Engineer: A tryptophan on one of the target's strands lies against the heavy chain of this antibody Fv. The target is large ribosomal subunit protein uL16c from Oltmannsiellopsis viridis.

Target sequence: MLSPKRTKYRRYHRGRMKGKAMRGNKLTYGDFALQSLEPGWLTSRQIEAGRRVLTRYVRRTGKLWIRIFPDKPITMRPADTRMGKGKGAPEFWVAVVKPGTMIYEITGVTEPIARSAMRITAYKMPVKTQFVAR

Starting design: VH: QVQLKQSGPGLVAPSQSLSITCTVSGFSLNAMLFSWVRQPPGKGLEWLGVIIVADYTLYNSALKSRLTISKDNSKSQVFLKMNSLQSEDTARYYCASTTDPDFSMEYWGQGTSVTVSA VL: DVLMTQSPLSLPVSLGDQASISCRSSQSLLSKYGNNMLEWYLQKPGQSPKLLIYKASNRLSGVPNRFSGSGSGTDFTLKISRVEAEDLGVYYCFQALEAPGTFGGGTKLEIK

Here is the predicted structure of the unmutated complex.
Amino acid sequence: MLSPKRTKYRRYHRGRMKGKAMRGNKLTYGDFALQSLEPGWLTSRQIEAGRRVLTRYVRRTGKLWIRIFPDKPITMRPADTRMGKGKGAPEFWVAVVKPGTMIYEITGVTEPIARSAMRITAYKMPVKTQFVAR
Amino acid sequence: QVQLKQSGPGLVAPSQSLSITCTVSGFSLNAMLFSWVRQPPGKGLEWLGVIIVADYTLYNSALKSRLTISKDNSKSQVFLKMNSLQSEDTARYYCASTTDPDFSMEYWGQGTSVTVSA
Amino acid sequence: DVLMTQSPLSLPVSLGDQASISCRSSQSLLSKYGNNMLEWYLQKPGQSPKLLIYKASNRLSGVPNRFSGSGSGTDFTLKISRVEAEDLGVYYCFQALEAPGTFGGGTKLEIK
């Protein structure tokens, strides 16, 4: 499951790397993708649910890339209660997507398999999506 | 531009239910959160609750047993339902929203004046 | 619940004056991510509230720079360097850290 555990400084992560990972709206890593058609906030749980589906289809033969990262926390939370330690309530982290943002990319499977896997994955998403192929 | 337009009844009998609809235009509800706030006549603002991602809701603890906040993305509508109204519930009810998780209530509806008459 | 106490309750001013409004919370509003989760709202007569300041000190886009928020932890201040007629109304602080979200009691900024 993707989430920032805390903000940590990394000298050579995304902001420093010469080749930016992606503009976010074109296939870069894989042969097939699931692309958002509208703006939305995707929670880390939703992203993980999609990851689990896609991993089943590619775990033996292919690779999966998650093109988004849930880097914004939702501010308000339940009050501390009877738990005694930590916050006890779920934290929501969201990835902000725009129309055209690639959410997942996969390779190492046939197009019919990829299309079926991405259709199931789309049901886990809170936004309308489309299947994209090279 | 984001706009919130409210509708709902203005007069409610005691012990009856209130339903207010907030119709959203200008942005996708999937990239917004929605709060409800009320203001009794001549008094301050009172937060009622919020619906955030994954339809997770948080409510004012004193009112939680009587409140339901929900939304219908296909109609671009957010709903407030409140049961068992009494005269103390007379207020102007607002829906509010934001398109940025850093803010709570960036856009506001015009408010719905609700009177609970004996 | 986090209690929010504003002072003064009423603040009569002349146009062009500096105004200062205080808000105190019953517990720290500092989030685990280092932000003070306090917002300032203005409600002009007959209008819906408007957001001015978020995270204690950040102005919303379009808010004039004569508005400034400051403070941390439990003590916060909104200052208006030169009050204009459009600034009149009731100011509310709001804590956005814990449910239930809570407003202060309001400060009415009005002409002497």
């Amino acid at each position: 499951m993707l989430s920032p555990k805390r903000t940590k400084y990394r000298r050579y992560h995304r902001g420093r790397m010469k080749g930016k990972a992606m503009r976010g709206n074109k296939l870069t890593y894989g042969d097939f993708a699931l692309q958002s058609l509208e703006p939305g906030w995707l929670t880390s749980r939703q992203i993980e649910a999609g990851r689990r589906v896609l991993t089943r289809y590619v775990r033996r033969t292919g690779k999966l890339w998650i093109r988004i990262f849930p880097d914004k926390p939702i501010t308000m939370r339940p009050a501390d209660t009877r738990m005694g330690k930590g916050k006890g309530a779920p934290e929501f982290w969201v990835a902000v997507v725009k129309p055209g943002t690639m959410i997942y990319e996969i390779t190492g499977v046939t197009e019919p398999i990829a299309r079926s896997a991405m259709r199931i994955t789309a049901y886990k998403m809170p936004v309308k999506t489309q299947f994209v192929a090279r | 531009q984001v706009q919130l337009k409210q509708s709902g009844p203005g007069l409610v009998a005691p012990s009856q239910s209130l339903s207010i609809t907030c119709t959203v235009s200008g942005f996708s509800l999937n990239a917004m959160l929605f709060s409800w706030v009320r203001q009794p006549p001549g008094k301050g603002l009172e937060w009622l609750g919020v619906i955030i991602v994954a339809d997770y809701t948080l409510y004012n603890s004193a009112l939680k047993s009587r409140l339901t906040i929900s939304k219908d993305n296909s109609k671009s509508q957010v709903f407030l339902k409140m049961n068992s109204l009494q005269s103390e519930d007379t207020a102007r009810y607002y829906c509010a929203s934001t398109t940025d998780p850093d803010f709570s209530m960036e856009y506001w509806g015009q408010g719905t004046s609700v009177t609970v008459s004996a | 619940d986090v209690l929010m106490t504003q002072s003064p309750l009423s603040l009569p001013v002349s146009l062009g004056d500096q105004a200062s409004i205080s808000c105190r919370s019953s517990q720290s509003l500092l989030s685990k991510y280092g932000n003070n989760m306090l917002e300032w709202y203005l409600q002009k007569p007959g209008q819906s509230p408007k957001l001015l300041i978020y995270k204690a000190s950040n102005r919303l886009s379009g808010v004039p720079n004569r508005f400034s928020g400051s403070g941390s932890g439990t003590d916060f201040t909104l200052k208006i360097s030169r009050v204009e007629a459009e600034d009149l109304g009731v100011y509310y602080c709001f804590q956005a850290l814990e449910a239930p979200g809570t407003f202060g009691g309001g400060t009415k900024l009005e002409i002497k």

Analyst: That is Trp41. Numbering runs sequentially along each chain; binder residues are marked heavy or light, and all others are the target's. Every structure and outcome here comes from prediction, with no binding measured.

Engineer: Heavy Phe27 touches Pro39, and heavy Tyr56 rests on Phe92. Should I expect heavy F27I with heavy Y56K to leave binding intact, or change it?

Analyst: Change it for the worse, in the prediction. Heavy Ile27 still reaches Pro39, but heavy Lys56 finds no steady partner, and heavy Ser28 loses Pro39. Removing a ring from beside Phe92 may matter, though either change could be responsible.

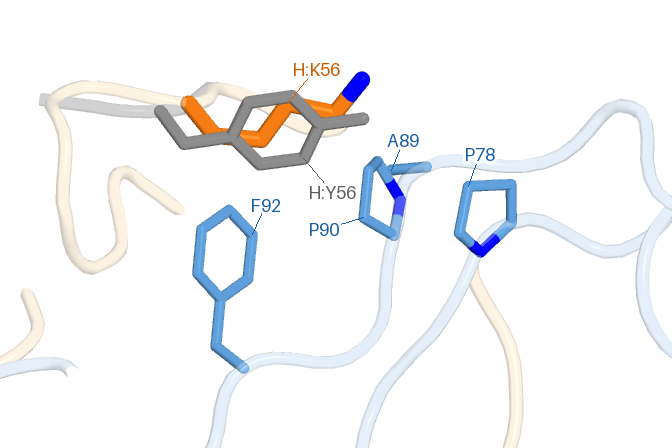
Heavy Y56K near the target's Pro90 and Phe92, with the old side chain gray, the new one orange and target residues blue. Here and below, any dashes link polar atoms that lie close in one sampled model; the text follows the consensus of the predictions, so the two can differ.

Engineer: Heavy Ala31 sits against Pro39, Gly40 and Trp41, while light Gly101 grazes Met76. Might heavy A31D with light G101E bind more poorly?

Analyst: Yes, far poorer binding is expected. The variant has no reliable placement, so its contacts are unknown. Both changes put a charge near largely nonpolar surface, which could be costly.

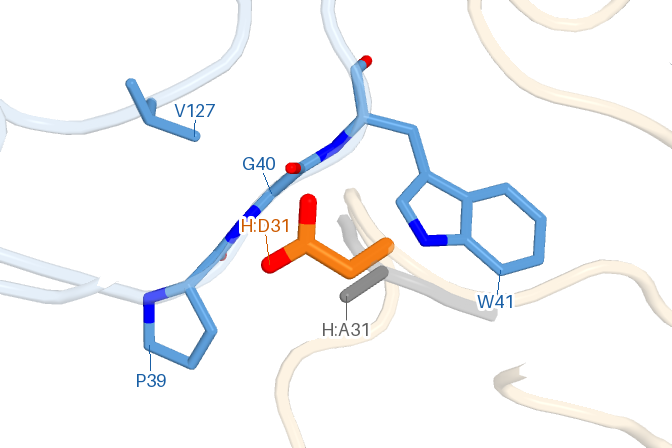
Heavy A31D, laid onto the earlier design's pose, by the target's Pro39, Gly40 and Trp41.

Engineer: Heavy Pro101 contacts Trp41 and Lys72, and its backbone hydrogen-bonds to Thr75. What happens to binding with heavy P101L?

Analyst: It likely goes up, and this becomes the working design. Heavy Leu101 keeps those contacts and adds Val94, so the longer nonpolar side chain probably fills the space beside Trp41 better. Heavy Thr98 also gains a hydrogen bond to Arg14, and heavy Ala31 and heavy Thr99 reach Met17.

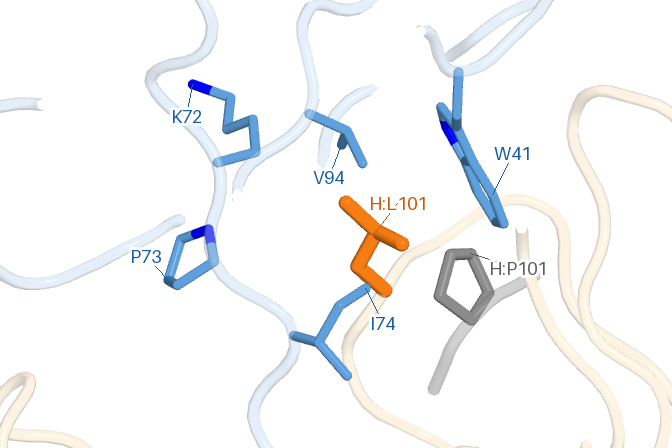
Heavy P101L among the target's Trp41, Lys72 and Val94.

Engineer: Heavy Met32 brushes Trp41, and heavy Asp102 now forms a salt bridge with Arg14. Does heavy M32W with heavy D102W compromise binding?

Analyst: Yes, severely, by prediction, and no trustworthy pose emerges. The pair removes an acid from beside an arginine and adds considerable bulk; either might explain it.

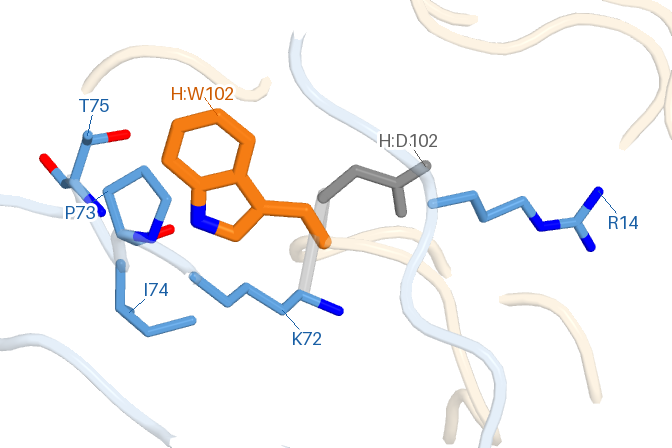
Heavy D102W near the target's Arg14, Lys72 and Thr75.

Engineer: Heavy Leu58 lies against Met76 and Pro78. How would you describe the impact of heavy L58N?

Analyst: Strongly negative, most likely. Heavy Asn58 still touches Pro78 and hydrogen-bonds to the Met76 backbone, but that seems a poor exchange for nonpolar contact with the methionine. Farther off, heavy Thr98 and heavy Asp100 lose contacts with Arg14.

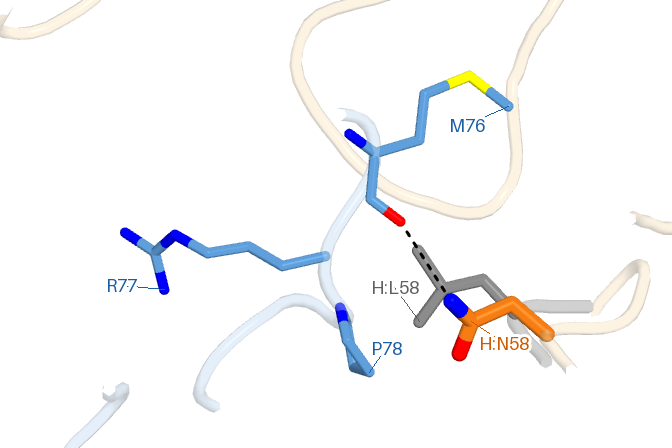
Heavy L58N beside the target's Met76, Arg77 and Pro78.

Engineer: Take that leucine again, along with light Glu98, which pairs with Arg77. Should I expect heavy L58A with light E98Q to leave binding intact?

Analyst: No, predicted binding worsens. Heavy Ala58 scarcely reaches Pro78, and neutral light Gln98 only skims Met76 and Arg77, without the salt bridge. Their shares can't be separated, but both replacements of heavy Leu58 fit a need for nonpolar bulk there.

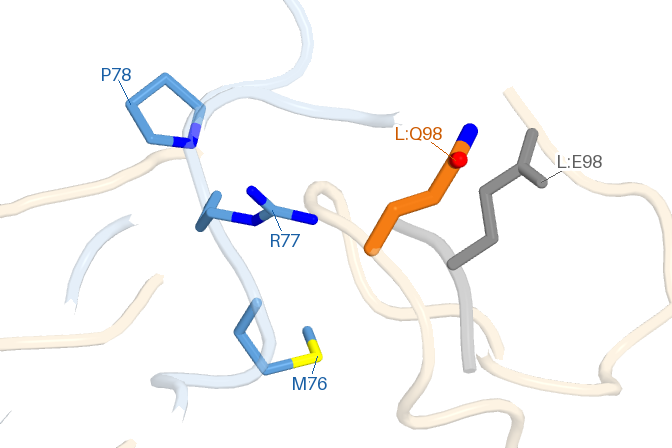
Light E98Q near the target's Met76, Arg77 and Pro78.

Engineer: Heavy Tyr56 still rests on Phe92. Might heavy Y56W bind more poorly?

Analyst: No; modelled binding is similar, and the tyrosine stays. Heavy Trp56 keeps Phe92 and extends to Ile74 and Ala89. Either aromatic ring seems adequate, and the extra reach brings no evident gain.

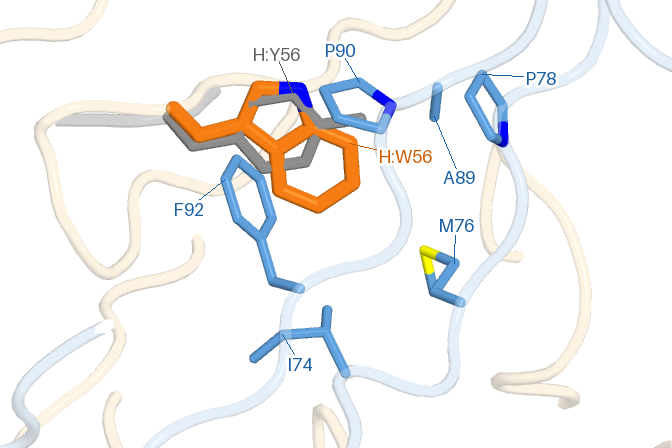
Heavy Y56W with the target's Ile74, Ala89 and Phe92.

Engineer: Light Lys32 makes a salt bridge with Glu91. What happens to binding with light K32R?

Analyst: It likely stays put, so the lysine is kept. Light Arg32 gives up Glu91, instead hydrogen-bonding to the Gly88 backbone and touching Ala89. The new contacts may offset the lost one.

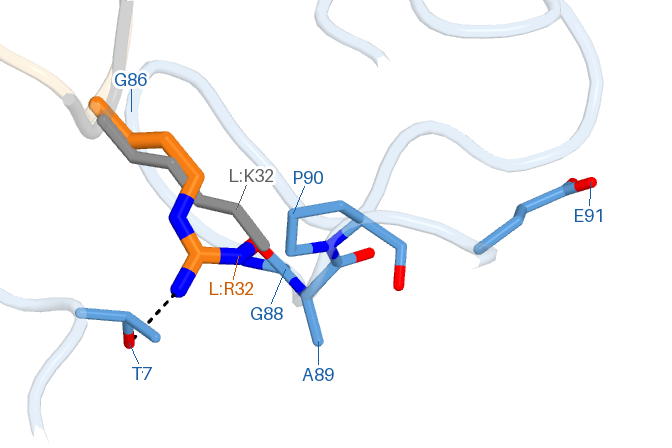
Light K32R near the target's Gly88, Ala89 and Glu91.

Engineer: Heavy Leu33 contacts Trp41. Light Ala99 touches Pro78 and bonds backbone to backbone with Arg77. Does heavy L33I with light A99W compromise binding?

Analyst: Yes, the computed loss is large. Heavy Ile33 retains Trp41, while light Trp99 spreads over Met76, Arg77 and Pro78 and adds a backbone bond to Ala79. But heavy Leu58 loses Met76. The tryptophan may crowd it out, though the isoleucine could contribute too.

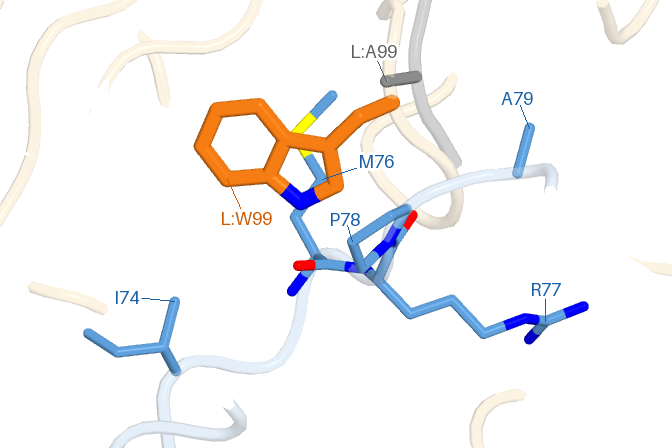
Light A99W along the target's Met76, Arg77, Pro78 and Ala79.

Engineer: In the working design, heavy Ala31 meets Met17, Pro39 and Gly40. How would you describe the impact of heavy A31L?

Analyst: Negative, most likely. Heavy Leu31 reaches Trp41 but leaves Met17. Heavy Phe27 loses Lys18 and Pro39, and heavy Asn30 loses its hydrogen bond to Glu38. The larger side chain appears to displace its own loop.

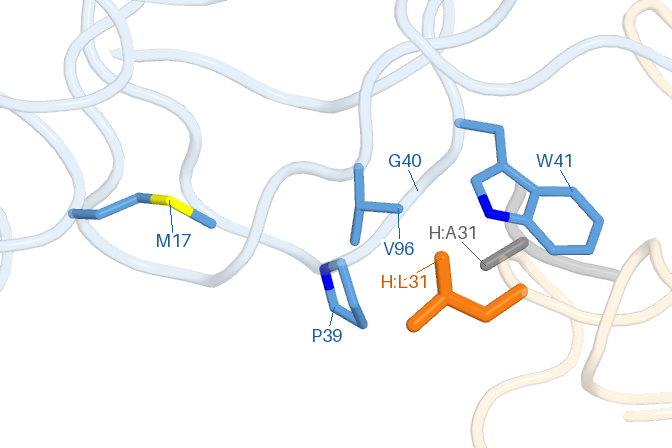
Heavy A31L by the target's Met17, Pro39, Gly40 and Trp41.

Engineer: Heavy Ser28 touches Pro39, and heavy Ser104 hydrogen-bonds to Arg14. Should I expect heavy S28R with heavy S104K to change binding?

Analyst: Yes, for the worse, as modelled. Heavy Arg28 gains a salt bridge with Glu38 but sits close to Lys128, and heavy Lys104 has no lasting contact. Heavy Asn30 loses its bonds to Glu38 and Trp41. Added positive charge may suit these basic surroundings poorly, though neither change is isolated.

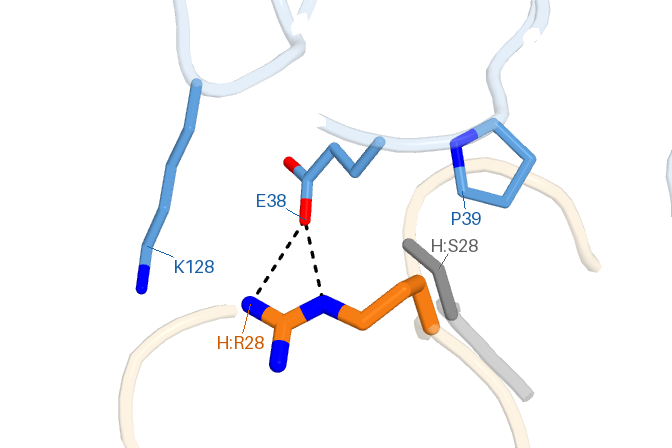
Heavy S28R near the target's Glu38, Pro39 and Lys128.

Engineer: Heavy Met32 brushes Trp41, and heavy Phe103 lies along Ile74, Thr75 and Met76. Might heavy M32Q with heavy F103I bind more poorly?

Analyst: No; it is predicted to bind better and becomes the working design. Heavy Gln32 only grazes Trp41, and heavy Ile103 only grazes Arg14, so their own contacts don't explain it. Heavy Ile52 gains Phe92, and heavy Val53 gains Ile74 and Phe92. Better seating of that loop is plausible, but neither change can be credited alone.

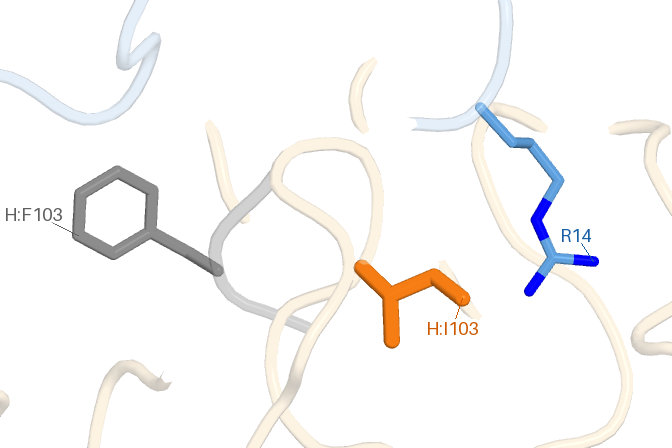
Heavy F103I near the target's Arg14, with the old binder laid onto the new pose.

Engineer: Light Leu60 makes only glancing contact with Arg14. What happens to binding with light L60I?

Analyst: It likely holds level, and the leucine stays. Light Ile60 is just as peripheral, which probably explains the tolerance, although a few contacts shift elsewhere.

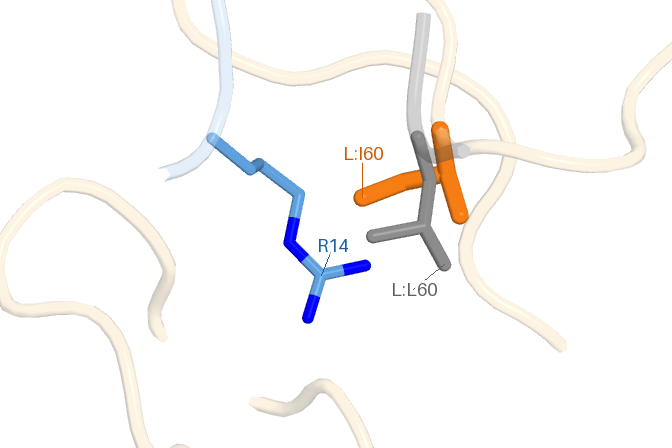
Light L60I near the target's Arg14.

Engineer: Heavy Val53 nestles among Trp41, Thr43, Ile74, Phe92 and Val94. Does heavy V53L compromise binding?

Analyst: Yes, according to the prediction. Heavy Leu53 loses Val94 while keeping the others, and light Asn58 loses its hydrogen bond to Arg11. Both side chains are nonpolar, so shape is the likely issue: valine is shorter and branches nearer the backbone.

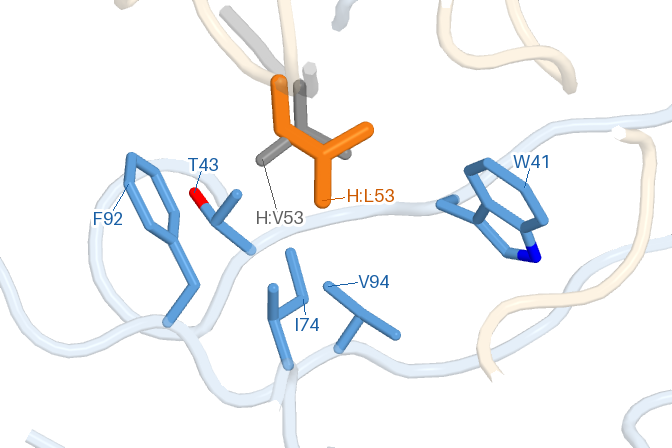
Heavy V53L among the target's Trp41, Thr43, Ile74, Phe92 and Val94.

Engineer: Heavy Ala31 now touches Met17 and Pro39. How would you describe the impact of heavy A31L in this working design?

Analyst: Very negative, most likely. Heavy Leu31 keeps both and adds Gly40 and Trp41, yet heavy Ser28 loses Pro39, light Tyr33 loses Tyr12, and light Asn58 loses Arg11. As before, extra bulk here seems to cost contacts elsewhere.

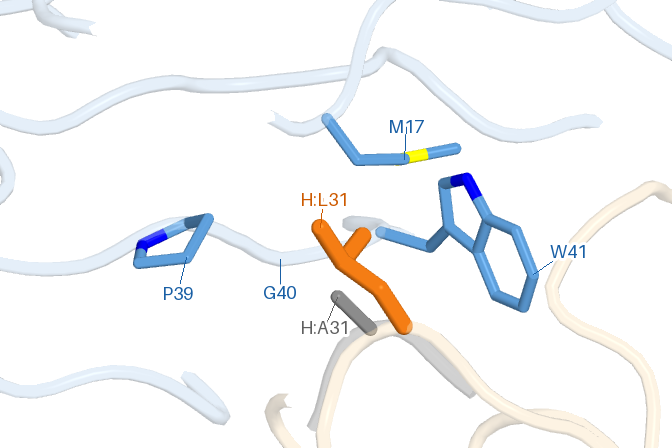
Heavy A31L against the target's Met17, Pro39, Gly40 and Trp41.

Engineer: Heavy Asn30 hydrogen-bonds to Glu38 and the Pro126 backbone. Light Glu98 pairs with Arg77 and touches Ala79. Should I expect heavy N30R with light E98V to leave binding intact?

Analyst: No, it is expected to weaken. Heavy Arg30 keeps the Pro126 bond and forms a salt bridge with Glu38, while light Val98 keeps only Ala79. Losing the Arg77 pairing may be the cost, as in the design with light E98Q, but each has a second change.

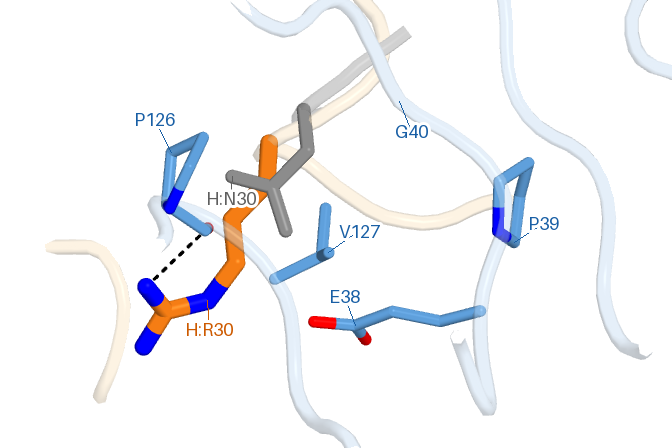
Heavy N30R near the target's Glu38 and Pro126.

Engineer: Heavy Gln32 grazes Trp41, and light Gly34 has no steady target contact. Might heavy Q32I with light G34E bind more poorly?

Analyst: Yes, much poorer binding is expected. Neither new residue gains a contact, yet heavy Asp100 loses Arg14, salt bridge included, and heavy Val53 loses Ile74. Altered loop shape could be responsible, but the local contacts give no explanation.

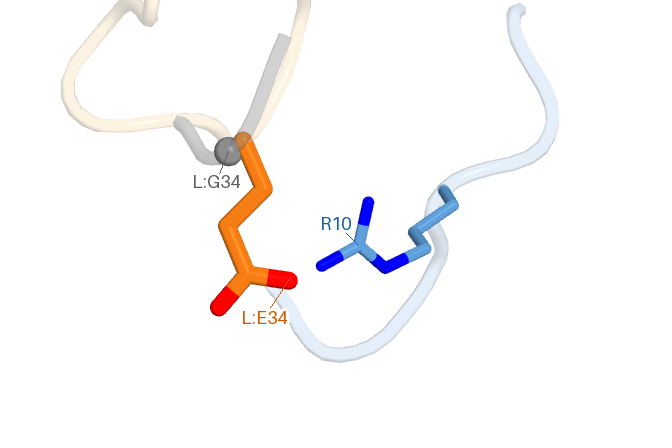
Light G34E near the target's Arg10.

Engineer: Which design comes out best overall?

Analyst: The one carrying heavy P101L, heavy M32Q and heavy F103I. It is predicted to bind better than the start, with moderate confidence in its interface.

Its sequence: VH: QVQLKQSGPGLVAPSQSLSITCTVSGFSLNAQLFSWVRQPPGKGLEWLGVIIVADYTLYNSALKSRLTISKDNSKSQVFLKMNSLQSEDTARYYCASTTDLDISMEYWGQGTSVTVSA VL: DVLMTQSPLSLPVSLGDQASISCRSSQSLLSKYGNNMLEWYLQKPGQSPKLLIYKASNRLSGVPNRFSGSGSGTDFTLKISRVEAEDLGVYYCFQALEAPGTFGGGTKLEIK

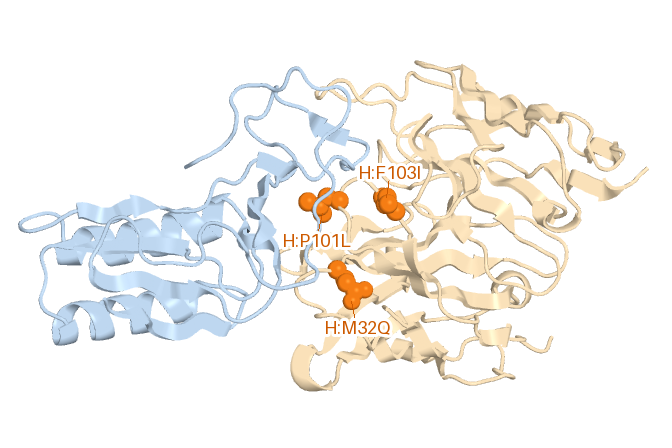
The whole final complex, with the target pale blue, the binder pale orange and side chains that differ from the start as orange spheres.

Engineer: So what does this target want from a binder?

Analyst: The predictions favor closely fitted nonpolar side chains over Trp41, Ile74, Phe92 and Val94: leucine at heavy 101, valine at heavy 53, and tyrosine or tryptophan at heavy 56. Heavy 31 does best small, beside Pro39, and heavy 58 as leucine, against Met76 and Pro78. Glutamine at heavy 32 and isoleucine at heavy 103 are favored as a pair.

Around that core, the best model has heavy Asp100 paired with Arg14, light Glu98 with Arg77, and light Lys32 with Glu91, though arginine also serves at light 32. Heavy Asn30 and light Tyr33 add hydrogen bonds, and light Leu97 and light Ala99 bind the backbone at Arg77.

The predictions argue against leucine at heavy 31 or heavy 53, and asparagine at heavy 58. Less certainly, since those changes come in pairs, they discourage removing acids that face arginines, adding positive charge near basic residues, and placing tryptophan at light 99.